A binder for this site on an OsmC family peroxiredoxin from an Acidobacteriota bacterium faced a mixed chemical problem. Across a largely helical surface, lysines and arginines lay among hydrophobic side chains, so charge and nonpolar shape had to be accommodated together. All structures and outcomes described here were computed, not measured experimentally.

Target sequence: MDDEQGNSGAKPIELALLALGGCTGFDVITILRKMRQPVVGYDIELHAQQRSEPPRVFTHVTIKHKLSGRIKPEALEKAIHLSETRYCSVSAMIAKTAKIETTFEIIPETEAAGE

Starting nanobody (VHH): QVQLQESGGGLVQAGGSLRLSCAASGSISEDNIVTWYRQAPGKQREWVATMYDDGDTQYASSVEGRFTLSRDNAKNTVYLQMNSLKPEDTAVYYCNLFLRMQDYWGQGTQVTVSS

A model of the two together, with the target as the first chain:
Amino acid sequence: MDDEQGNSGAKPIELALLALGGCTGFDVITILRKMRQPVVGYDIELHAQQRSEPPRVFTHVTIKHKLSGRIKPEALEKAIHLSETRYCSVSAMIAKTAKIETTFEIIPETEAAGE
Amino acid sequence: QVQLQESGGGLVQAGGSLRLSCAASGSISEDNIVTWYRQAPGKQREWVATMYDDGDTQYASSVEGRFTLSRDNAKNTVYLQMNSLKPEDTAVYYCNLFLRMQDYWGQGTQVTVSS
């Protein structure tokens, strides 16, 4: 463990946020694959606000799913919805104390894969 | 643990019809994705059709307009109605149930279409 400034590792609360990203990301990619939506790239952006007083739980979390590939927006919305309402245990846990707002972006494959 | 039993295969003349059944040992009313695949001798397994939890369906271009998916949740069964059958539809047909983030497979049922 390096110093208290976090130069080499994430704070415990940040790991909870990363666990959210990993959990819903796994669900979404798995479901999209079953829906025959080819994903070329996938990044998840996460941001959280915490309560000012201890215990400093998440109060607001934003999730942005960034995908590239031939993906229909309707299919992605369905995959996200299923993850959030049925499958993602981390999302279900965090939602008890935080508002989770989720958005997505589909990055044009032709510009990214034009090479 | 969910077990799947396919049935309804057999020998049929070109132009004929068959209805395949995929019966589950447990409830399939939860969100799931049911997919039919087929595999002819010496060929790769081929996607045929998919039914989503909301009742939406997708079909391979080779079967669209001829094959129809339906379900009976009371019997925990999904059906593949195959009309206007062609010799090239000859294959072992497999049912896949994606439920609770897990895949369940049946053993397959043989369909043979004679000219």

Residues are numbered sequentially along each chain, without an antibody numbering scheme. Each round changed the incumbent, the best design up to that point.

## Round 1: D31Y

Binding after D31Y was predicted to be stronger. In the binder's CDR1, Asp31 had lain against target Leu82 and Arg86, forming a salt bridge with Arg86 and a backbone hydrogen bond to Tyr87. Tyr31 gave up those polar links and rested against Lys78 and Leu82, while binder Phe98 reached target Ile31. Covering nonpolar surface, including the lysine's hydrocarbon stem, probably repaid the lost bonds. Tyr31 was carried forward.

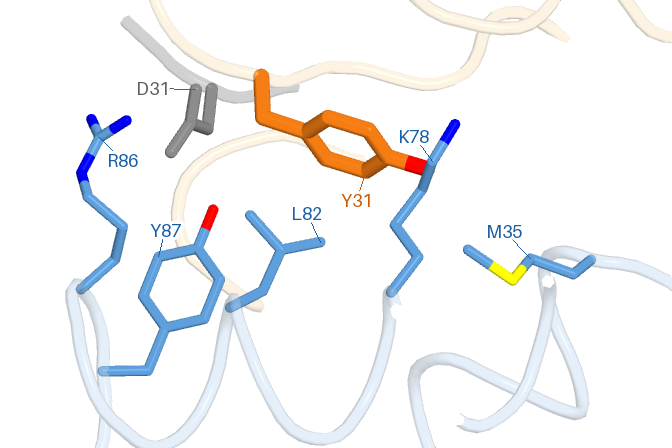
D31Y near target Lys78, Leu82, Arg86 and Tyr87, with the old side chain gray, the new one orange and target residues blue. These views use one predicted model apiece and draw its polar contacts as dashes; the description keeps to bonds found in a majority of the models.

## Round 2: Y31R+T50E+F98R

With Y31R+T50E+F98R, the modelled complex seemed far more loosely bound. Binder Tyr31 had covered target Lys78 and Leu82, Thr50 in CDR2 had grazed Arg36, and Phe98 in CDR3 had met Thr30, Ile31 and Lys34. The variant could not be placed reliably, so its contacts were unknown. Swapping aromatic rings for arginines beside target lysines plausibly hurt, though no change was isolated. The incumbent stayed.

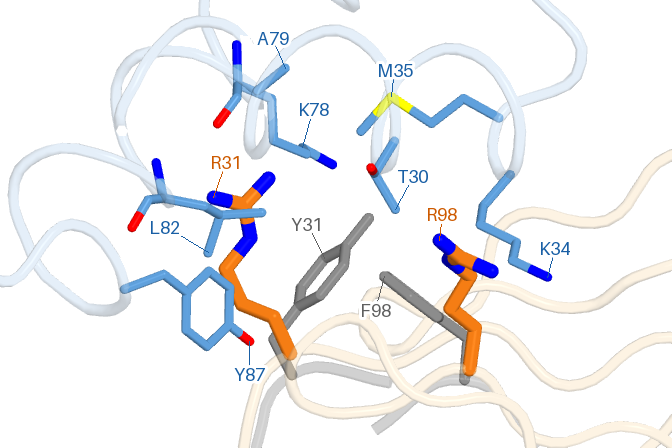
Y31R and F98R, laid onto the earlier design's pose, near target Thr30, Lys34, Lys78 and Leu82.

## Round 3: Q58E

Predicted binding improved after Q58E. Gln58, in the binder's CDR2, had only brushed target Met35 and Arg36. Glu58 formed a salt bridge with Arg36, and binder Ile33 gained contact with Met35. Glutamate adds negative charge with little change of shape, which likely suited this basic loop. Glu58 was kept.

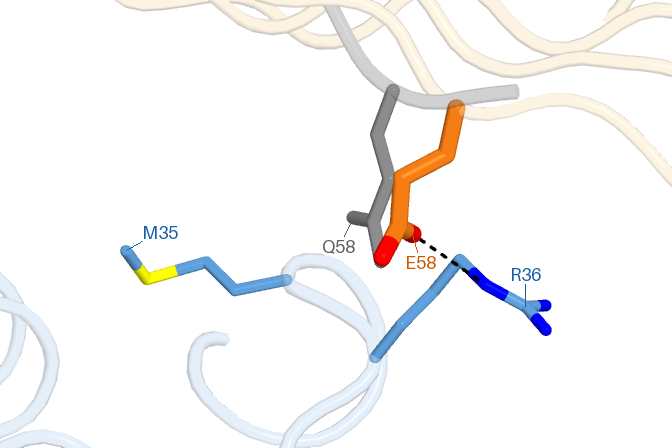
Q58E beside target Met35 and Arg36.

## Round 4: I33M+Y52W

I33M+Y52W was expected to weaken the complex greatly. In the binder's CDR1, Met33 retained Ile33's contacts with target Lys34 and Met35. In CDR2, Tyr52 had leaned on Met35 and hydrogen-bonded to its backbone, whereas Trp52 lay against Lys78. The pose shifted: binder Glu58 traded target Arg36 for Lys72, and Asp54 paired with Lys78. The larger ring may have displaced the binder, although Met33 could have contributed. Neither change was kept.

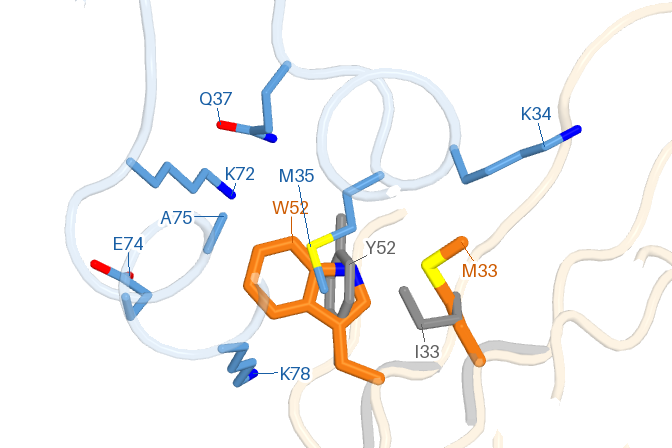
Y52W and I33M, with the old binder laid onto the new pose, near target Lys34, Met35 and Lys78.

## Round 5: Y52D+D56L

The Y52D+D56L variant looked like a better binder than the incumbent in the prediction. Binder Asp52 lost the tyrosine's hydrogen bond but still touched target Met35 and added a salt bridge to Lys78. Further along CDR2, Asp56 had lacked a lasting partner, while Leu56 settled against Met35 and Ala75.

Binder Asp53 also paired with Lys78, Thr50 reached Met35, and Tyr31 met target Ile31. Binder Phe98 and Met101 left Ile31, and Glu58 lost its Arg36 salt bridge. Together the changes apparently put acid beside a lysine and hydrocarbon beside a methionine. Both were carried forward.

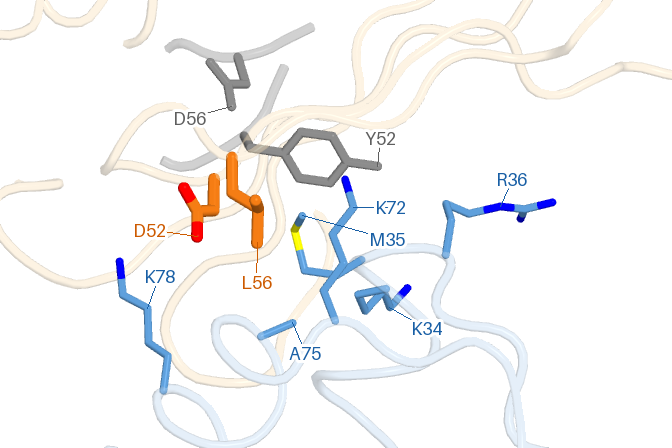
Y52D and D56L near target Met35, Ala75 and Lys78.

## Round 6: L56V+F98I+M101I

Under L56V+F98I+M101I, predicted affinity fell sharply. Binder Leu56 had covered target Met35 and Ala75, Phe98 had met Thr30 and Lys34, and Met101 in CDR3 had reached Phe26, Thr30 and Tyr87. No dependable pose emerged. The replacements were all hydrophobic but shorter and branched near the backbone, suggesting that shape mattered as well. The incumbent stayed.

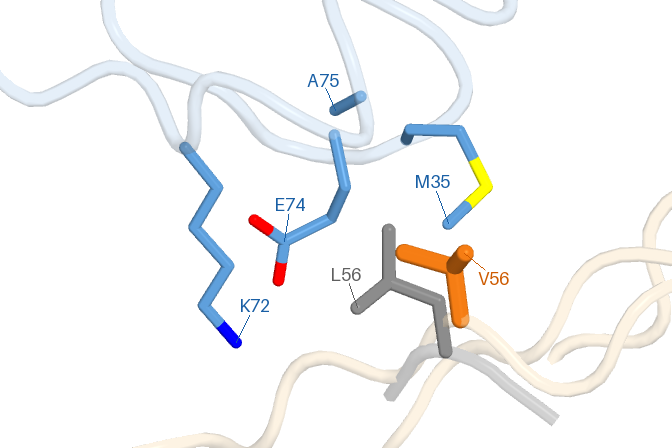
L56V near target Met35, Lys72, Glu74 and Ala75.

## Round 7: E58W

Binding after E58W was predicted to be much weaker. In the incumbent, binder Glu58 lay along target Arg36, hydrogen-bonded to Gln37 and formed a salt bridge with Lys72. Trp58 instead touched Met35 and hydrogen-bonded to its backbone. Binder Thr50 and Asp52 lost Met35, and target Ile31 exchanged binder Tyr31 for Met101. The bulky, neutral ring probably both removed useful polar links and crowded its neighbors. Glu58 remained.

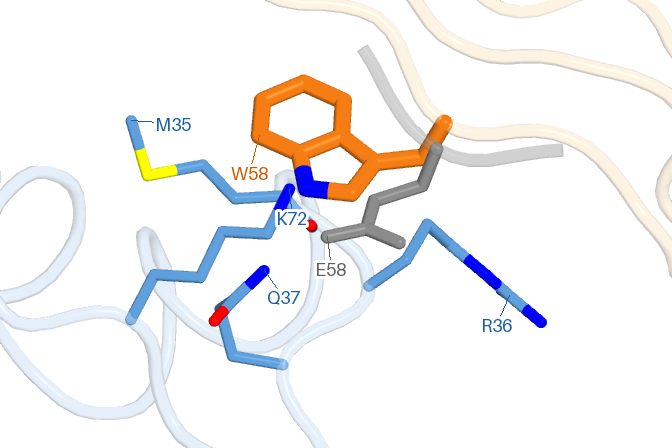
E58W near target Met35, Arg36, Gln37 and Lys72.

## Round 8: I33S+T35S

With I33S+T35S, the modelled complex seemed much more loosely bound. Binder Ile33 had rested on target Lys34 and Met35, but Ser33 merely skimmed Lys34. Binder Thr35's faint touch on Lys34 vanished with serine. Although binder Met101 gained target Ile31, Thr50, Asp52 and Leu56 all lost Met35. Trimming these CDR1 side chains may have undermined the cluster around that methionine. Both changes were dropped.

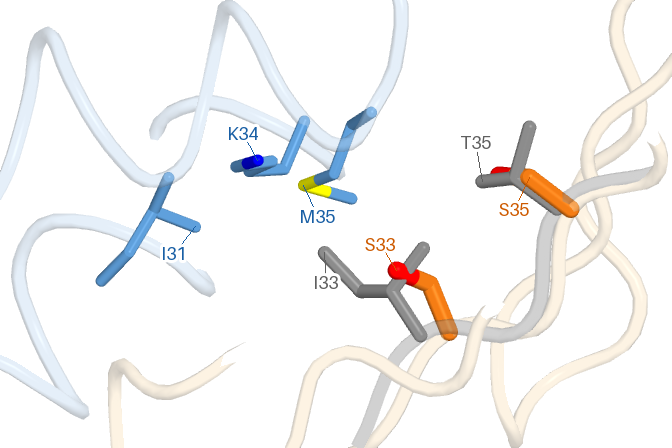
I33S and T35S near target Ile31, Lys34 and Met35.

## Round 9: I33V+L56N+R100K

Predicted binding remained comparable after I33V+L56N+R100K. Binder Val33 preserved the contacts with target Lys34 and Met35, and Lys100 in CDR3 grazed Tyr87 as Arg100 had. Asn56 kept only a trace of leucine's contact with Met35, and binder Thr57 lost its backbone hydrogen bond to Lys72. The contacts did not explain why these losses cost so little, but Leu56 appeared replaceable in this combination. The incumbent stayed.

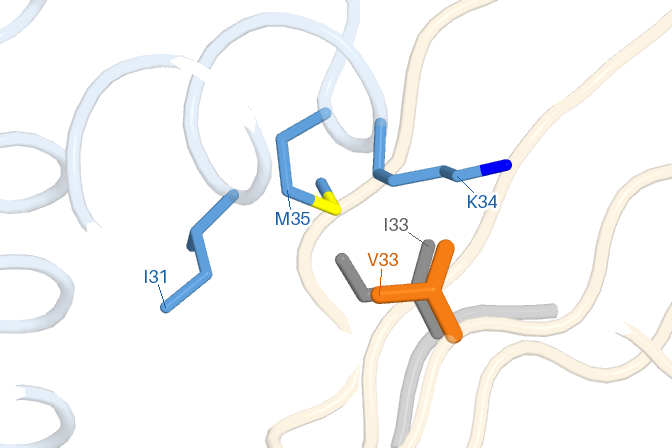
I33V near target Ile31, Lys34 and Met35.

## Round 10: E30D+I33V+D52W

E30D+I33V+D52W was expected to weaken the complex severely. Binder Asp30, like Glu30, only brushed target Arg86. Trp52 touched Met35 but gave up the Lys78 salt bridge, and this time Val33 made no lasting contact. Binder Thr50 and Leu56 lost Met35, and Tyr31 lost target Ile31. Valine had been tolerated in round 9 and tryptophan had featured in round 4, so suspicion fell on Trp52, without proof. Nothing was carried forward.

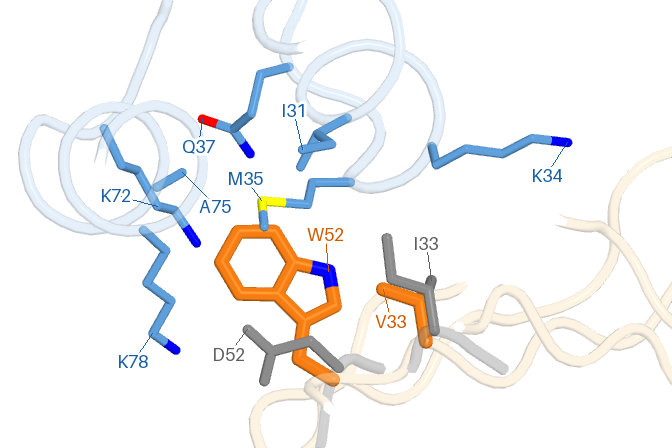
D52W and I33V near target Lys34, Met35 and Lys78.

## Round 11: F98A

The F98A variant looked like a worse binder than the incumbent in the prediction. Binder Phe98 had covered target Thr30 and Lys34, whereas Ala98 scarcely reached Lys34. CDR3 found other contacts: Leu99 and Arg100 made backbone hydrogen bonds to Lys34, and Arg100 paired with target Asp27. However, binder Met101 left Thr30 and Tyr87, and Asp103 lost its salt bridge to Lys34. The ring probably braced the loop as well as covering the helix, and it was retained.

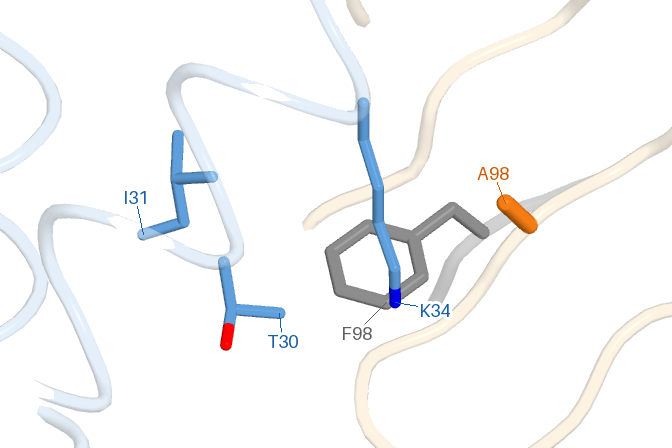
F98A near target Thr30, Ile31 and Lys34.

## Round 12: T50I+L56A

Under T50I+L56A, predicted affinity dropped steeply. Binder Thr50 had touched target Met35, but Ile50 met Arg36 instead. Ala56 lost leucine's hold on Met35 and Ala75, and binder Thr57 lost its backbone bond to Lys72. Similar losses had been tolerated with Asn56, so Ile50, or withdrawing both side chains from Met35 at once, may have made the difference. The incumbent stayed.

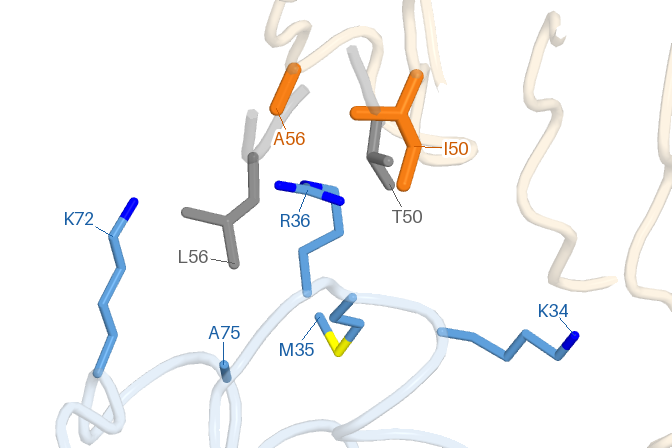
T50I and L56A near target Met35, Arg36, Lys72 and Ala75.

## Round 13: Y31T+D103G

Binding after Y31T+D103G was predicted to be far weaker. Binder Tyr31 had covered target Ile31, Lys78 and Leu82, and Asp103 in CDR3 had formed a salt bridge with Lys34. The variant had no trustworthy pose. Threonine offers neither a ring nor a charge, and glycine cannot pair with lysine, so either change could have mattered. Both were discarded.

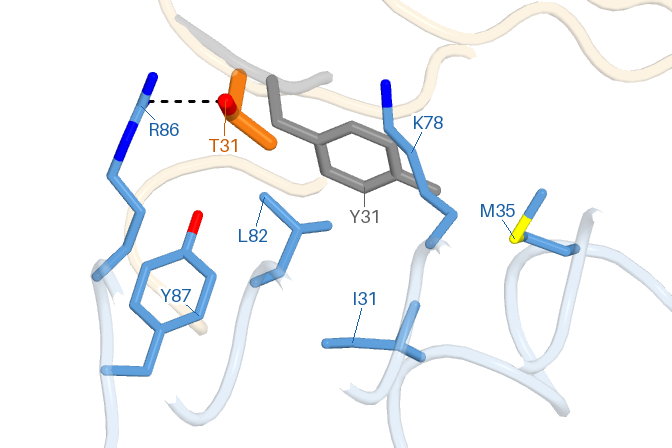
Y31T near target Ile31, Lys78 and Leu82.

## Round 14: Y31K

With Y31K, the modelled complex seemed more loosely bound. Binder Lys31 still touched target Leu82, but lost tyrosine's contact with Ile31 and brought a positive charge close to Lys78. Binder Leu56 lost Met35 and Phe98 lost Thr30, while Thr50 gained Arg36 and Met101 gained Ile31. Repulsion between the lysines likely compounded the loss of the ring. Tyr31 stayed.

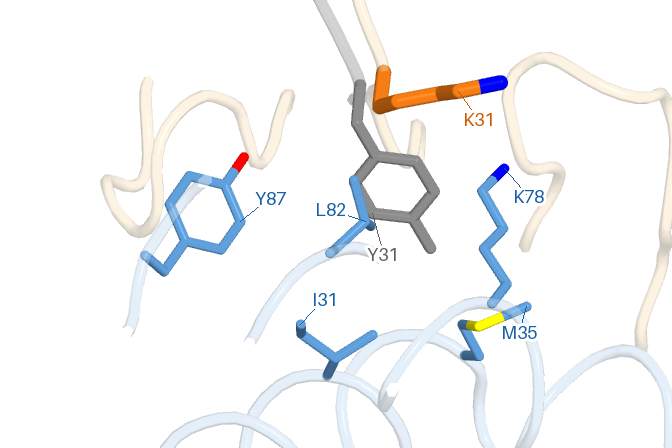
Y31K near target Ile31, Lys78 and Leu82.

## Round 15: Y31D+M101F+Q102I

Predicted binding improved after Y31D+M101F+Q102I. Restoring binder Asp31 gave up target Ile31 and Lys78, kept Leu82 and recovered the Arg86 salt bridge. Phe101 retained methionine's contacts with target Phe26, Thr30 and Tyr87 and extended to Asp27 and Ile31. Binder Arg100 settled against Tyr87, while neither Gln102 nor Ile102 engaged the target steadily.

Aspartate had trailed tyrosine in round 1, so its value may have depended on context, perhaps on Phe101 now covering target Ile31. No single change could be credited, and all three were carried forward.

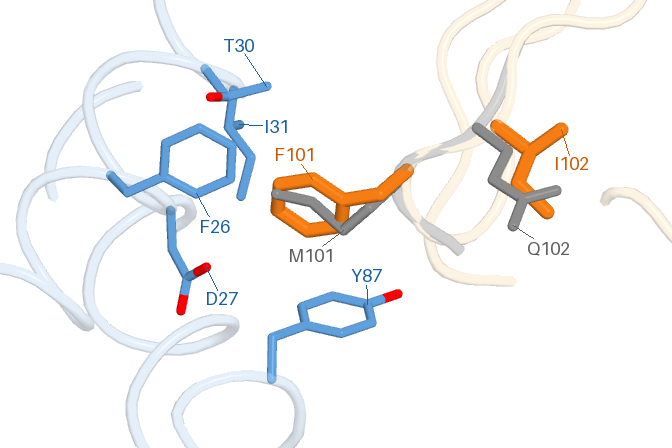
M101F and Q102I near target Phe26, Asp27, Thr30, Ile31 and Tyr87.

## Round 16: D31E+D53N+E58A

D31E+D53N+E58A was expected to weaken the complex. Binder Glu31 kept target Leu82 but, despite its charge, lost the Arg86 salt bridge. Asn53 reduced a salt bridge with Lys78 to a hydrogen bond. Ala58 abandoned Gln37 and Lys72 and only grazed Met35 and Arg36, while binder Arg100 left Tyr87. The combined loss of charge pairing was the likely cause, and the incumbent stayed.

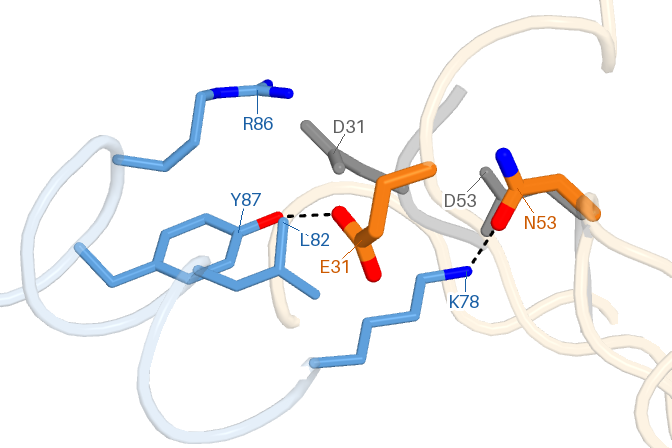
D31E and D53N near target Lys78, Leu82, Arg86 and Tyr87.

## What the target wants

The best design came from round 15 and differed from the start by Y52D+D56L+Q58E+M101F+Q102I. It had a confidently modelled interface and was predicted to bind far better than the starting nanobody.

Final sequence: QVQLQESGGGLVQAGGSLRLSCAASGSISEDNIVTWYRQAPGKQREWVATMDDDGLTEYASSVEGRFTLSRDNAKNTVYLQMNSLKPEDTAVYYCNLFLRFIDYWGQGTQVTVSS

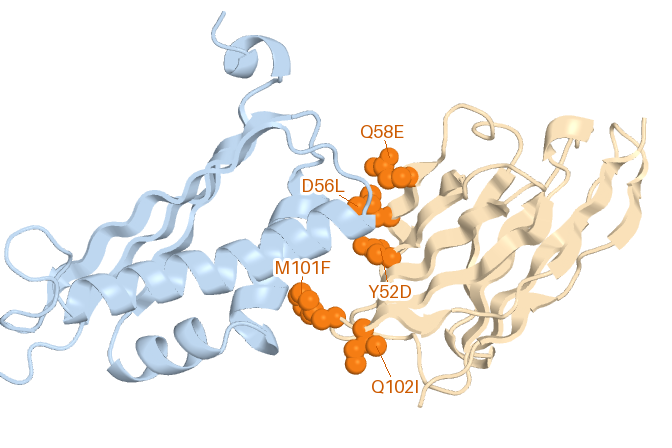
The whole final complex, with the target pale blue, the binder pale orange and side chains that differ from the start as orange spheres.

The predictions favored acidic binder residues facing the target's positive charges: Glu30 and Asp31 at Arg86, Asp52, Asp53 and Asp54 at Lys78, Glu58 between Arg36, Gln37 and Lys72, and Asp103 at Lys34. Binder position 31 could also use tyrosine to cover target Lys78 and Leu82.

Between those charges, they favored fitted nonpolar contacts. Binder Ile33, Thr50 and Leu56 surrounded target Met35, though valine at 33 and asparagine at 56 were tolerated in one combination. Aromatic rings at binder positions 98 and 101 covered the helical patch from target Phe26 to Lys34, with Phe101 also reaching Tyr87.

Single changes argued against lysine at binder position 31, tryptophan at 58 and alanine at 98. Combined changes suggested, less firmly, avoiding tryptophan at 52, arginine at 31 or 98, and wholesale trimming of the side chains around target Met35.